The phage gp6-like head-tail connector protein, a target of bacterial origin, posed a problem of mixed chemistry. Its site was built from helices and loops in which leucines and aromatic rings lay among asparagines, threonines and charged residues. An antibody Fv had to cover the greasy parts while leaving the polar groups either a partner or access to water.

Target sequence: MGLLETVKKSLLIPLSENYADDELNNHILACKNLLITTGIKPEVANSHPIAHSLVVIYCKTFFGFKSDGSVKELPKSFEMLLNQLALSSGDSYVSE

Starting Fv: VH: QVQLQQSGPRLVRPSQTLSLTCAISGDSITSFGITWSWIRQSPSRGLEWLGRTLKVGRWRNEYAVSVKSRITVNPDTSRNQFTLQLNSVTPEDTALYYCARDNIAYRPGAFDYWGQGTLVTVSS VL: QSALTQPASVSGSPGQSITISCTGTSSDVGFQNGVTWYQQHPDKAPKVLLYYVNKRPSGVSSRFSGSKSGNTASLTISGLQAEDQADYHCSSLYDDGRVVFGGGTKLTVL

Predicted starting complex, target first:
Amino acid sequence: MGLLETVKKSLLIPLSENYADDELNNHILACKNLLITTGIKPEVANSHPIAHSLVVIYCKTFFGFKSDGSVKELPKSFEMLLNQLALSSGDSYVSE
Amino acid sequence: QVQLQQSGPRLVRPSQTLSLTCAISGDSITSFGITWSWIRQSPSRGLEWLGRTLKVGRWRNEYAVSVKSRITVNPDTSRNQFTLQLNSVTPEDTALYYCARDNIAYRPGAFDYWGQGTLVTVSS
Amino acid sequence: QSALTQPASVSGSPGQSITISCTGTSSDVGFQNGVTWYQQHPDKAPKVLLYYVNKRPSGVSSRFSGSKSGNTASLTISGLQAEDQADYHCSSLYDDGRVVFGGGTKLTVL
């Protein structure tokens, strides 16, 4: 099941409905960009189950916003999972 | 309101280490999703991102390839500040140095607060 | 990593529209939407005009707009005004999250 389909399910949007696809794809890319900027490797950001959970949380947080003028905060669960993903990746800063 | 206050010497001799400090008020150096960068500007090269520090579980440092062998960025949580050390400087390192903040949770790659700038001259 | 390519200068008359390009590679501008535009007046630090290619922070005029196609991002300033005379910089995130800036563009309002 693709990531867009997973996100649509979490938002209770029927898979046959396309009205949100462009907005949701933009949020998926924005979240992946955030993960990469914090040091998550692209292959992990694209495929790891925790990365998929982060994308879902990100999309649920920002879906439906009309402008950037409002302040939005990602939930603490996002931070916790991102920290967990960074530690579990086996990257160079986890070598001991 | 977030403010970044820079300090450090304005004249450095070739082969020595350039050291600058950026003190943070109105935010914490450990804030989630916030990176703390050094950026320099010269007429010949324009703006040049040098490197950053951020805390994601652990402290993570990233450096530009052009300076990676000579640069260190050190966070200091007790003083809520971070430093730049650039080793083995040459006159080509003469530039206006800025520290800057980037909230990558919402605006990755967008530096929203900058220090006042420190013009550093590398000359014998 | 090479700086992103911007024209060294552009000019326009009040009321006109101008466009400034920022060209990189598939590893930066073409990789993701991490393109930011800055305006810099003399003796001041850069100020964010646009982020994520085309998003405006609060307080930035709708005269500033952005787009991206392939490896090239564009800043468009419509209804050019005298106070728009400044240096304009683009930046992009790299595919590993590092940052690269363009060489800068001097805008002259005639």
């Amino acid at each position: 099941m693709g990531l867009l389909e997973t996100v649509k399910k979490s938002l209770l949007i029927p898979l046959s409905e396309n009205y949100a696809d462009d907005e949701l794809n933009n949020h998926i890319l924005a979240c992946k960009n955030l993960l990469i900027t914090t040091g998550i490797k692209p292959e992990v950001a694209n495929s790891h189950p925790i990365a998929h959970s982060l994308v879902v949380i990100y999309c649920k947080t920002f879906f439906g916003f009309k402008s950037d003028g409002s302040v939005k905060e990602l939930p603490k669960s996002f931070e916790m999972l991102l920290n967990q993903l960074a530690l579990s990746s086996g990257d160079s800063y986890v070598s001991e | 309101q977030v403010q970044l206050q820079q300090s450090g010497p304005r004249l450095v001799r070739p082969s020595q280490t350039l050291s600058l400090t950026c003190a943070i008020s109105g935010d914490s150096i450990t804030s989630f999703g916030i990176t703390w960068s050094w950026i320099r500007q010269s007429p010949s090269r324009g703006l040049e991102w040098l490197g950053r520090t951020l805390k994601v579980g652990r402290w993570r440092n990233e450096y530009a390839v052009s300076v990676k062998s000579r640069i260190t960025v050190n966070p200091d949580t007790s003083r809520n500040q971070f430093t730049l050390q650039l080793n083995s400087v040459t006159p080509e390192d003469t530039a206006l140095y800025y520290c800057a903040r980037d909230n990558i949770a919402y605006r990755p790659g967008a530096f929203d607060y900058w220090g006042q700038g420190t013009l550093v001259t590398v000359s014998s | 990593q090479s700086a992103l390519t911007q024209p060294a200068s552009v000019s326009g008359s009040p009321g006109q529209s101008i466009t400034i390009s920022c060209t990189g590679t598939s590893s930066d501008v073409g990789f993701q939407n991490g393109v930011t535009w800055y305006q810099q007046h003399p003796d001041k630090a850069p100020k964010v005009l646009l982020y994520y290619v085309n998003k405006r922070p609060s307080g930035v005029s709708s005269r500033f707009s952005g787009s991206k196609s392939g490896n090239t991002a564009s800043l468009t300033i419509s209804g050019l005004q005298a106070e728009d005379q400044a240096d304009y910089h683009c930046s992009s995130l790299y595919d590993d999250g590092r940052v690269v800036f363009g060489g800068g563009t001097k805008l002259t309002v005639l």

Binder residues carry the prefix H: or L: for the heavy or light chain, and target residues carry none. Numbering is sequential along each chain and follows no antibody scheme. All structures and effects described here came from a structure prediction model and may not reflect real binding.

The predicted binding outcome for Y to R at position H:106 with G to A at position L:34, taking the starting design as the baseline, was a gain. In CDR-H3, arginine lay against F62 and hydrogen bonded to the backbone of K72, just as tyrosine had. In CDR-L1, alanine only grazed N33, like the glycine before it. Elsewhere, H:R60 lost contact with Y93. These contacts did not explain the gain, and neither substitution was tested alone. Both entered the baseline.

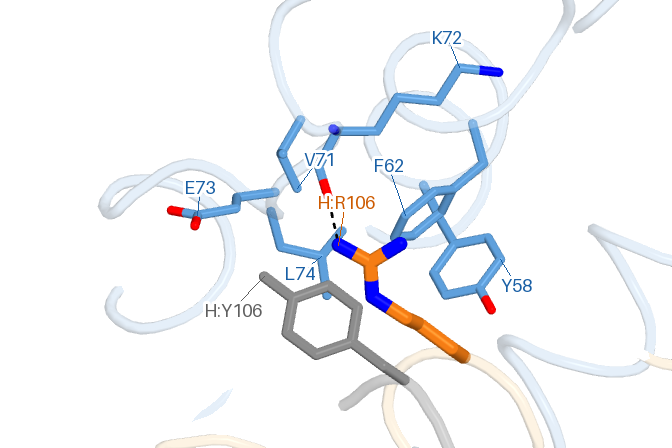
Y to R at position H:106 near F62, K72 and E73, with the old side chain gray, the new one orange and target residues blue. The close-ups each come from a single predicted structure, whose polar contacts are dashed; the description keeps to bonds found in a majority of the models.

When D to I was made at position L:96, predicted binding went down sharply. This CDR-L3 aspartate had only brushed I36, whereas isoleucine settled against it, and H:L54 came away from T38. The added hydrophobic contact may have been too little to offset the lost charge or the disturbance in the heavy chain. The baseline kept aspartate.

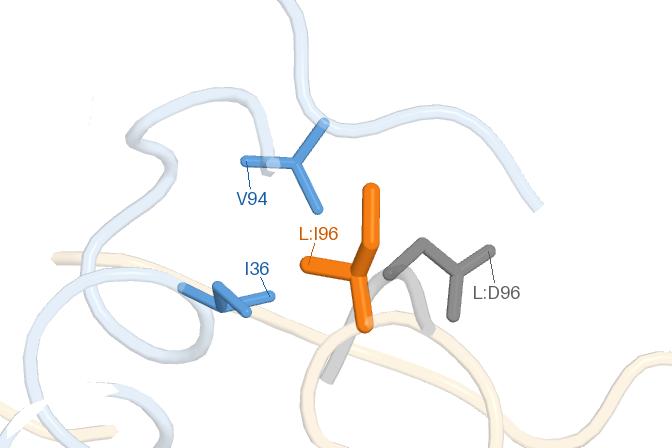
D to I at position L:96, shown with target I36 and V94.

Scored R to Y at position H:60. Verdict: a large predicted loss. In CDR-H2, arginine had hydrogen bonded to the T38 backbone and rested against T38 and S92. Tyrosine touched T38 and V94 but made no such bond. H:F32 traded L82 for L34 and L74, H:L54 moved from T38 to T37, and L:N33 left L29. A bulky ring in place of a flexible donor seemed to unsettle contacts well beyond its own, and arginine stayed.

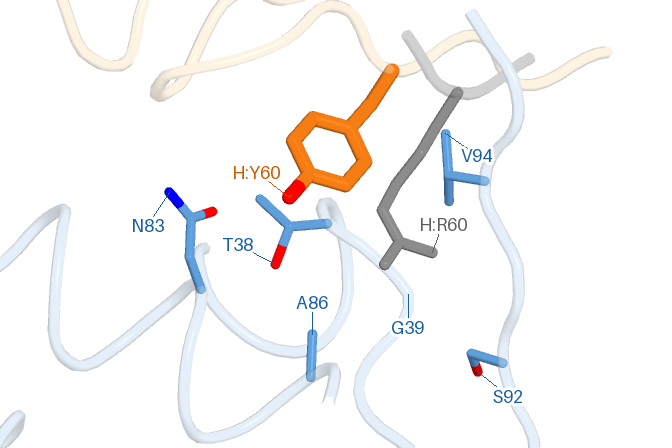
R to Y at position H:60, with target residues including T38, S92 and V94.

For T to P at position H:35, the computed outcome against the baseline was a loss. Both residues made only marginal contact with T37 from CDR-H1, so the interface offered no explanation. Proline lacks a backbone NH and restricts the chain, which might have strained the base of the loop. It was not kept.

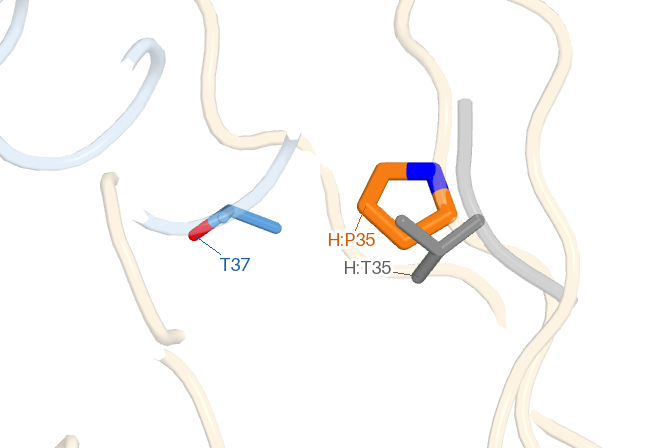
T to P at position H:35 beside target T37.

With F to M at position H:32 and G to N at position H:57, expected binding fell steeply, and the Fv adopted a different pose. The CDR-H1 phenylalanine had covered F78, E79 and L82 along a target helix, while methionine met L82 and N83. In CDR-H2, a faint glycine contact with N83 gave way to faint asparagine contacts with S92 and Y93. Losing either the ring or glycine's backbone freedom could have been responsible. Both substitutions were dropped.

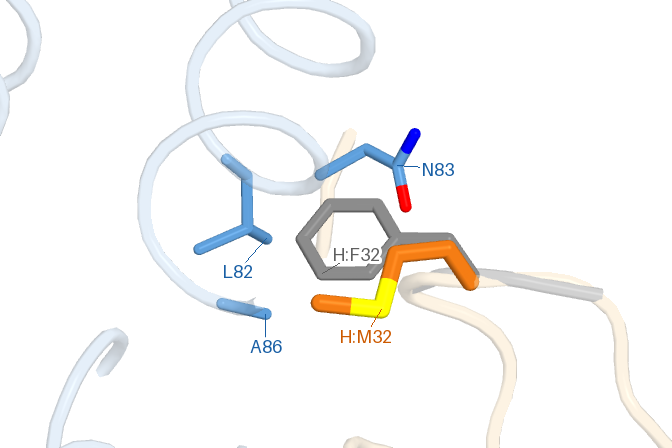
F to M at position H:32 near target L82, N83 and A86, with the old binder laid onto the new pose.

Scored Q to Y at position L:32 with D to V at position L:95. Verdict: a predicted loss. The CDR-L1 glutamine had leaned on L29 and hydrogen bonded to N33; tyrosine touched both without the bond. In CDR-L3, aspartate had skimmed I36 and P42, and valine skimmed only I36. H:R106 also left F62, and L:F31 left I36. An amide plausibly suited N33 better than a ring did, though the pairing obscured the cause. The baseline stood.

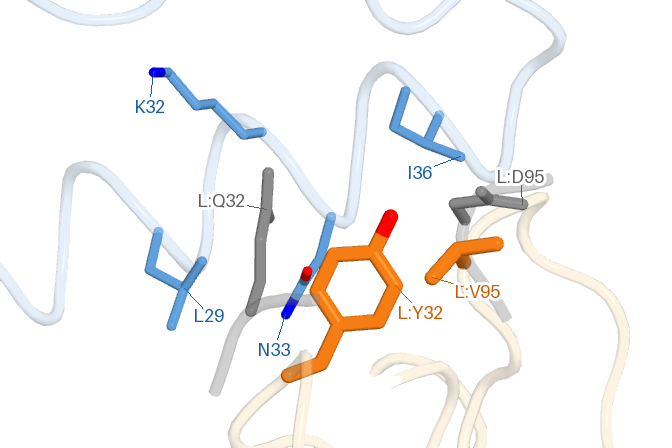
Q to Y at position L:32 and D to V at position L:95, with target L29, K32, N33 and I36.

The modelled outcome for P to K at position H:108, relative to the baseline, was a large loss. Lysine kept proline's contact with N33 from CDR-H3, but the pose shifted. H:R106 gained a salt bridge with E73 and gave up F62, the H:A105 backbone lost its hydrogen bond to Y58, and L:F31 lost I36. A long, charged side chain probably could not fit against this helix without displacing its neighbours. The variant was set aside.

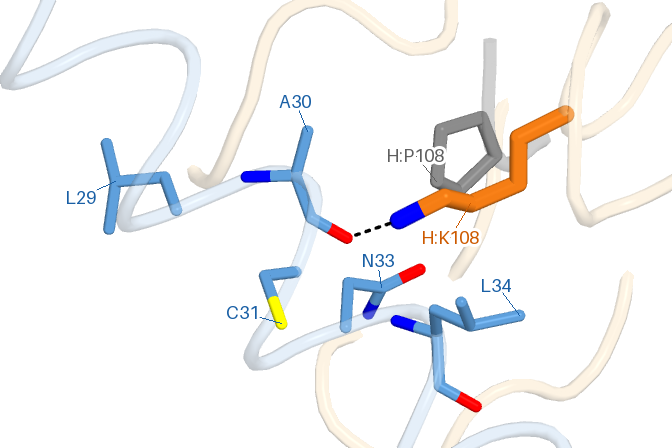
P to K at position H:108, with target residues including A30, N33 and L34.

On changing T to V at position H:35 and L to V at position L:93, predicted binding went down. The heavy-chain valine had no stable target contact, where threonine had just reached T37. In CDR-L3, leucine had sat against N33, which the shorter valine scarcely reached, and H:L54 lost T38. Reduced reach at L:93 or the missing hydroxyl at H:35 might have accounted for the result. Neither valine was retained.

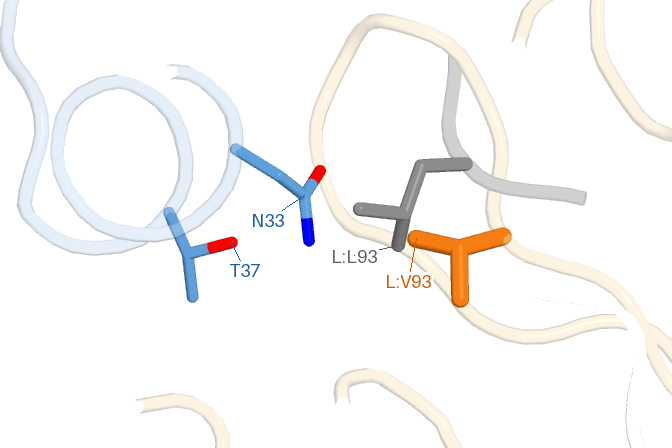
L to V at position L:93, shown with target N33 and T37.

Scored A to K at position H:105. Verdict: a predicted gain. This CDR-H3 position kept its backbone hydrogen bond to Y58, and the longer side chain now lay against L74 in a target loop. H:N61 also picked up V94. Lysine formed no salt bridge, so the benefit more likely came from its methylene groups covering a leucine beyond alanine's reach. H:K105 joined the baseline.

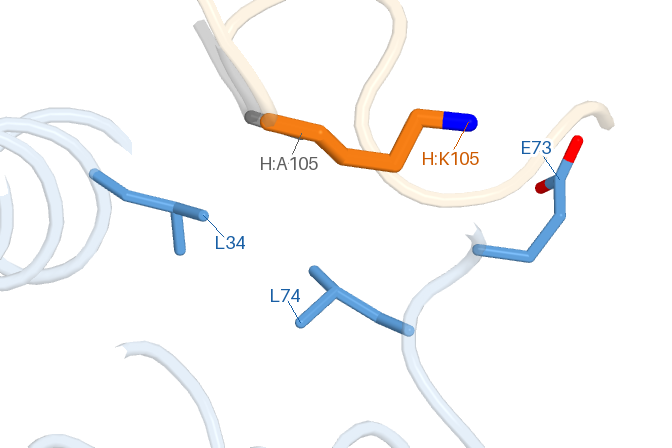
A to K at position H:105, with target L34, E73 and L74.

Against the new baseline, the predicted outcome for R to H at position H:60 with F to N at position L:31 was a wash. Histidine stayed on T38 and G39 but lost arginine's Y93 contact and its bond to the T38 backbone. In CDR-L1, asparagine merely brushed L29, where phenylalanine had covered I36 and P42. H:R52 touched T37 instead of bonding to it, and H:W59 and H:N61 released V94. However, H:R58 took up a bond to the T38 backbone and reached A86, which may have compensated. The baseline was unchanged.

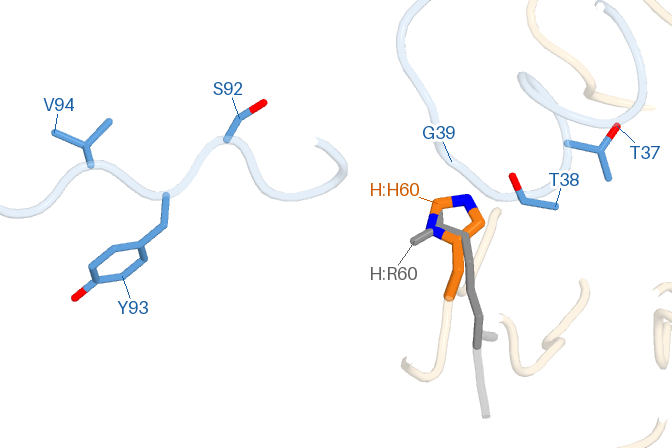
R to H at position H:60, with target residues including T38, G39 and Y93.

When R to I at position H:52 was combined with G to M at position L:97, computed binding dropped far below the baseline. The CDR-H2 arginine had hydrogen bonded to the T37 backbone, which isoleucine's side chain could not do, and only a glancing contact remained. In CDR-L3, glycine had hardly met I36 and T37, whereas methionine bonded backbone to backbone with I36 and spread over T37, T38 and G39. H:P108 gained L34, H:R60 left T38 and G39 for the A86 backbone, and H:W59 lost its backbone bond with V94. The missing donor or crowding by methionine may have outweighed the new contacts. Neither substitution was kept.

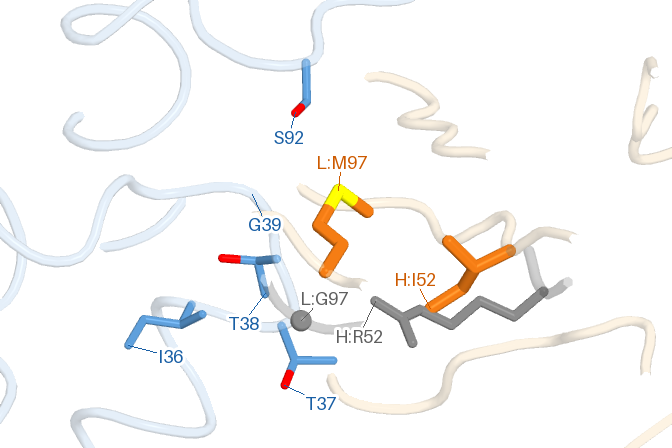
G to M at position L:97 and R to I at position H:52, near target I36, T37, T38 and G39.

Scored V to Y at position H:56 with W to Y at position H:59, both in CDR-H2. Verdict: a large predicted loss. Valine had nestled among T38, L82 and N83; its replacement gave up T38 and added a bond to the N83 backbone. Tryptophan had paired backbones with V94 and both touched and hydrogen bonded to E96, but tyrosine there made no lasting contact. H:K105 gained L34, while H:G57 lost its bond to N83, H:R60 lost G39 and H:N61 lost V94. Releasing the target's C-terminal tail was a plausible cause, as was extra bulk at H:56. The baseline held.

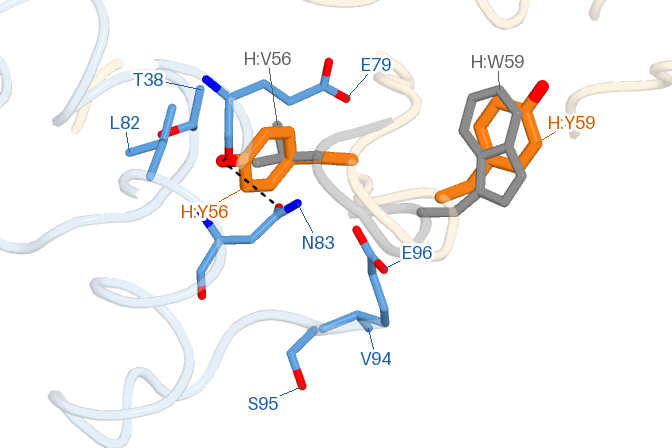
V to Y at position H:56 and W to Y at position H:59, near target T38, L82, N83, V94 and E96.

The expected binding outcome for F to I at position H:32, compared with the baseline, was a loss. Isoleucine retained E79 but not F78 or L82, suggesting that a branched aliphatic group could not span the patch that the ring had covered. H:K105 gained L34 and a salt bridge with E79, H:R60 moved from T38 to the A86 backbone, and H:W59 lost its bond with V94. Phenylalanine stayed.

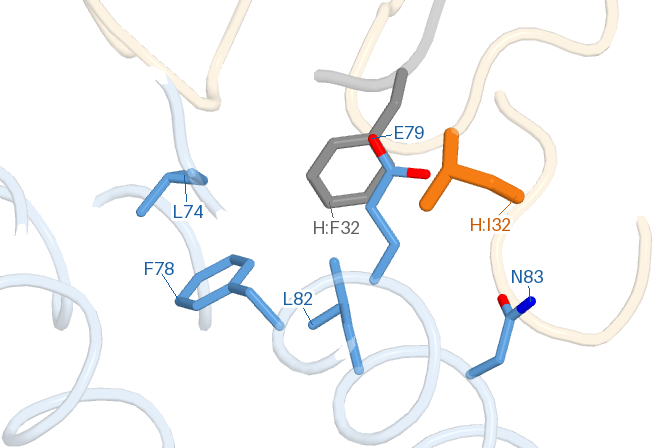
F to I at position H:32, with target residues including F78, E79 and L82.

With L to Q at position H:54 and P to V at position H:108, predicted binding went up. In CDR-H2, leucine's contact with T38 was replaced by a glutamine hydrogen bond to the T37 backbone. In CDR-H3, valine kept N33 and added L34, and H:V56 gained A86. An amide could satisfy a polar backbone group and a compact hydrophobe could cover a leucine, so either might have helped. Both were carried into the baseline.

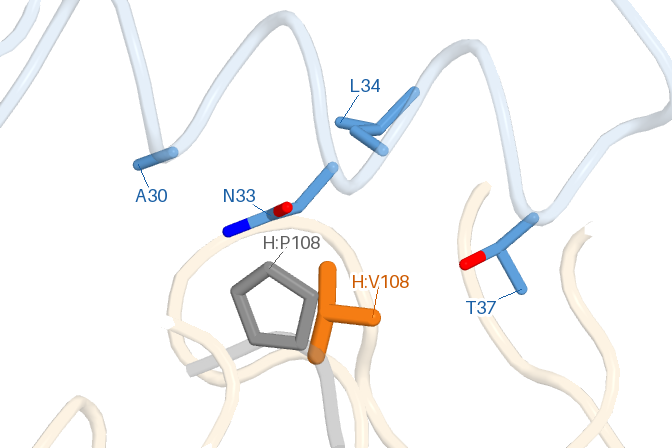
P to V at position H:108, with target A30, N33, L34 and T37.

Scored F to N at position H:32. Verdict: a predicted loss. Asparagine kept E79 and formed a hydrogen bond to N83, but let go of F78 and L82. As with isoleucine, uncovering those hydrophobic residues appeared costly, and the polar contact did not seem to repay it. The ring was retained.

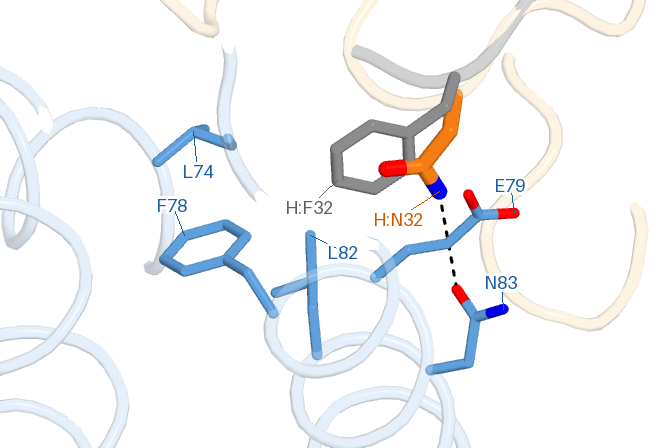
F to N at position H:32, near target F78, E79, L82 and N83.

For R to N at position H:58 with D to F at position L:95, the computed outcome against the baseline was a wash. The CDR-H2 arginine had rested on L87, while asparagine only skirted L87 and Y93. Phenylalanine in CDR-L3 remained as peripheral to I36 and P42 as aspartate had been, and H:W59 no longer lay against E96. Both positions may have been tolerant, unless opposing effects cancelled. The pair was not adopted.

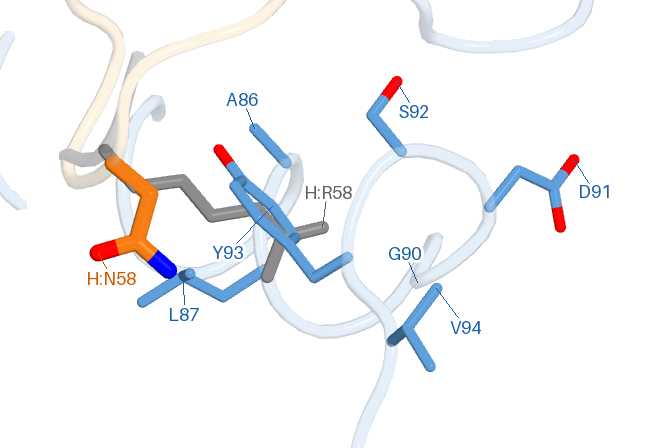
R to N at position H:58, with target residues including A86, L87 and Y93.

When Q to T at position H:54 was made with N to V at position H:61, predicted binding went down. Within CDR-H2, threonine lost glutamine's bond to the T37 backbone and found no stable partner, while valine reached V94 where asparagine had made no steady contact in this baseline. H:R52 and H:V108 settled against T37, but H:V108 lost L34 and L:F31 lost P42. Threonine was probably too short for the bond, although its effect was not isolated. The baseline remained.

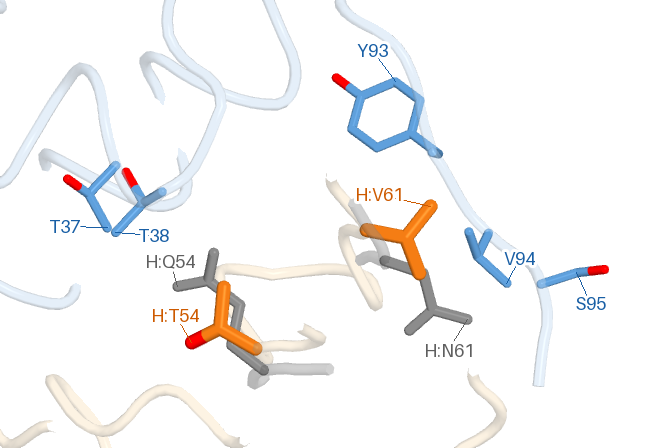
N to V at position H:61 and Q to T at position H:54, near target T37, T38 and V94.

The best design overall carried L to Q at position H:54, A to K at H:105, Y to R at H:106, P to V at H:108 and G to A at L:34. It ranked far above the start in predicted binding, and its interface was modelled with confidence.

Final Fv: VH: QVQLQQSGPRLVRPSQTLSLTCAISGDSITSFGITWSWIRQSPSRGLEWLGRTQKVGRWRNEYAVSVKSRITVNPDTSRNQFTLQLNSVTPEDTALYYCARDNIKRRVGAFDYWGQGTLVTVSS VL: QSALTQPASVSGSPGQSITISCTGTSSDVGFQNAVTWYQQHPDKAPKVLLYYVNKRPSGVSSRFSGSKSGNTASLTISGLQAEDQADYHCSSLYDDGRVVFGGGTKLTVL

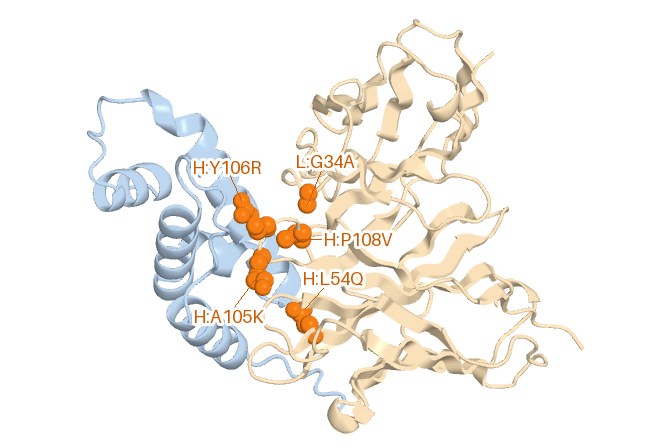
The whole final complex, with the target pale blue, the binder pale orange and side chains that differ from the start as orange spheres.

Taken together, the predictions favored a binder that covered the target's hydrophobic patches with side chains of matching shape. The clearest case was phenylalanine at H:32, spanning F78, E79 and L82. In CDR-H3, they favored a long side chain at H:105 to reach L74, in a loop that also placed H:I104 on L34 and T37, H:R106 on F62 and a compact, uncharged H:V108 on N33 and L34. In the light chain, H:F32's aromatic counterparts were L:F31 on I36 and P42 and L:Y52 on A30.

For the polar parts of the site, the favored design supplied hydrogen bond donors with enough reach. H:R52 and H:Q54 met the T37 backbone, H:R60 met the D91 backbone, and the amides of L:Q32 and L:N33 met target N33, with L:L93 alongside. Small residues at H:56 and H:57 sat against the helix bearing N83 and A86, and H:W59 held E96. Several of these preferences rested on paired substitutions or on contacts alone and were less certain.

The predictions disfavored removing the ring at H:32, as well as proline at H:35, tyrosine at H:60, lysine at H:108 and isoleucine at L:96. A new salt bridge, hydrogen bond or hydrophobic contact often accompanied a predicted loss when established contacts were given up in the same variant.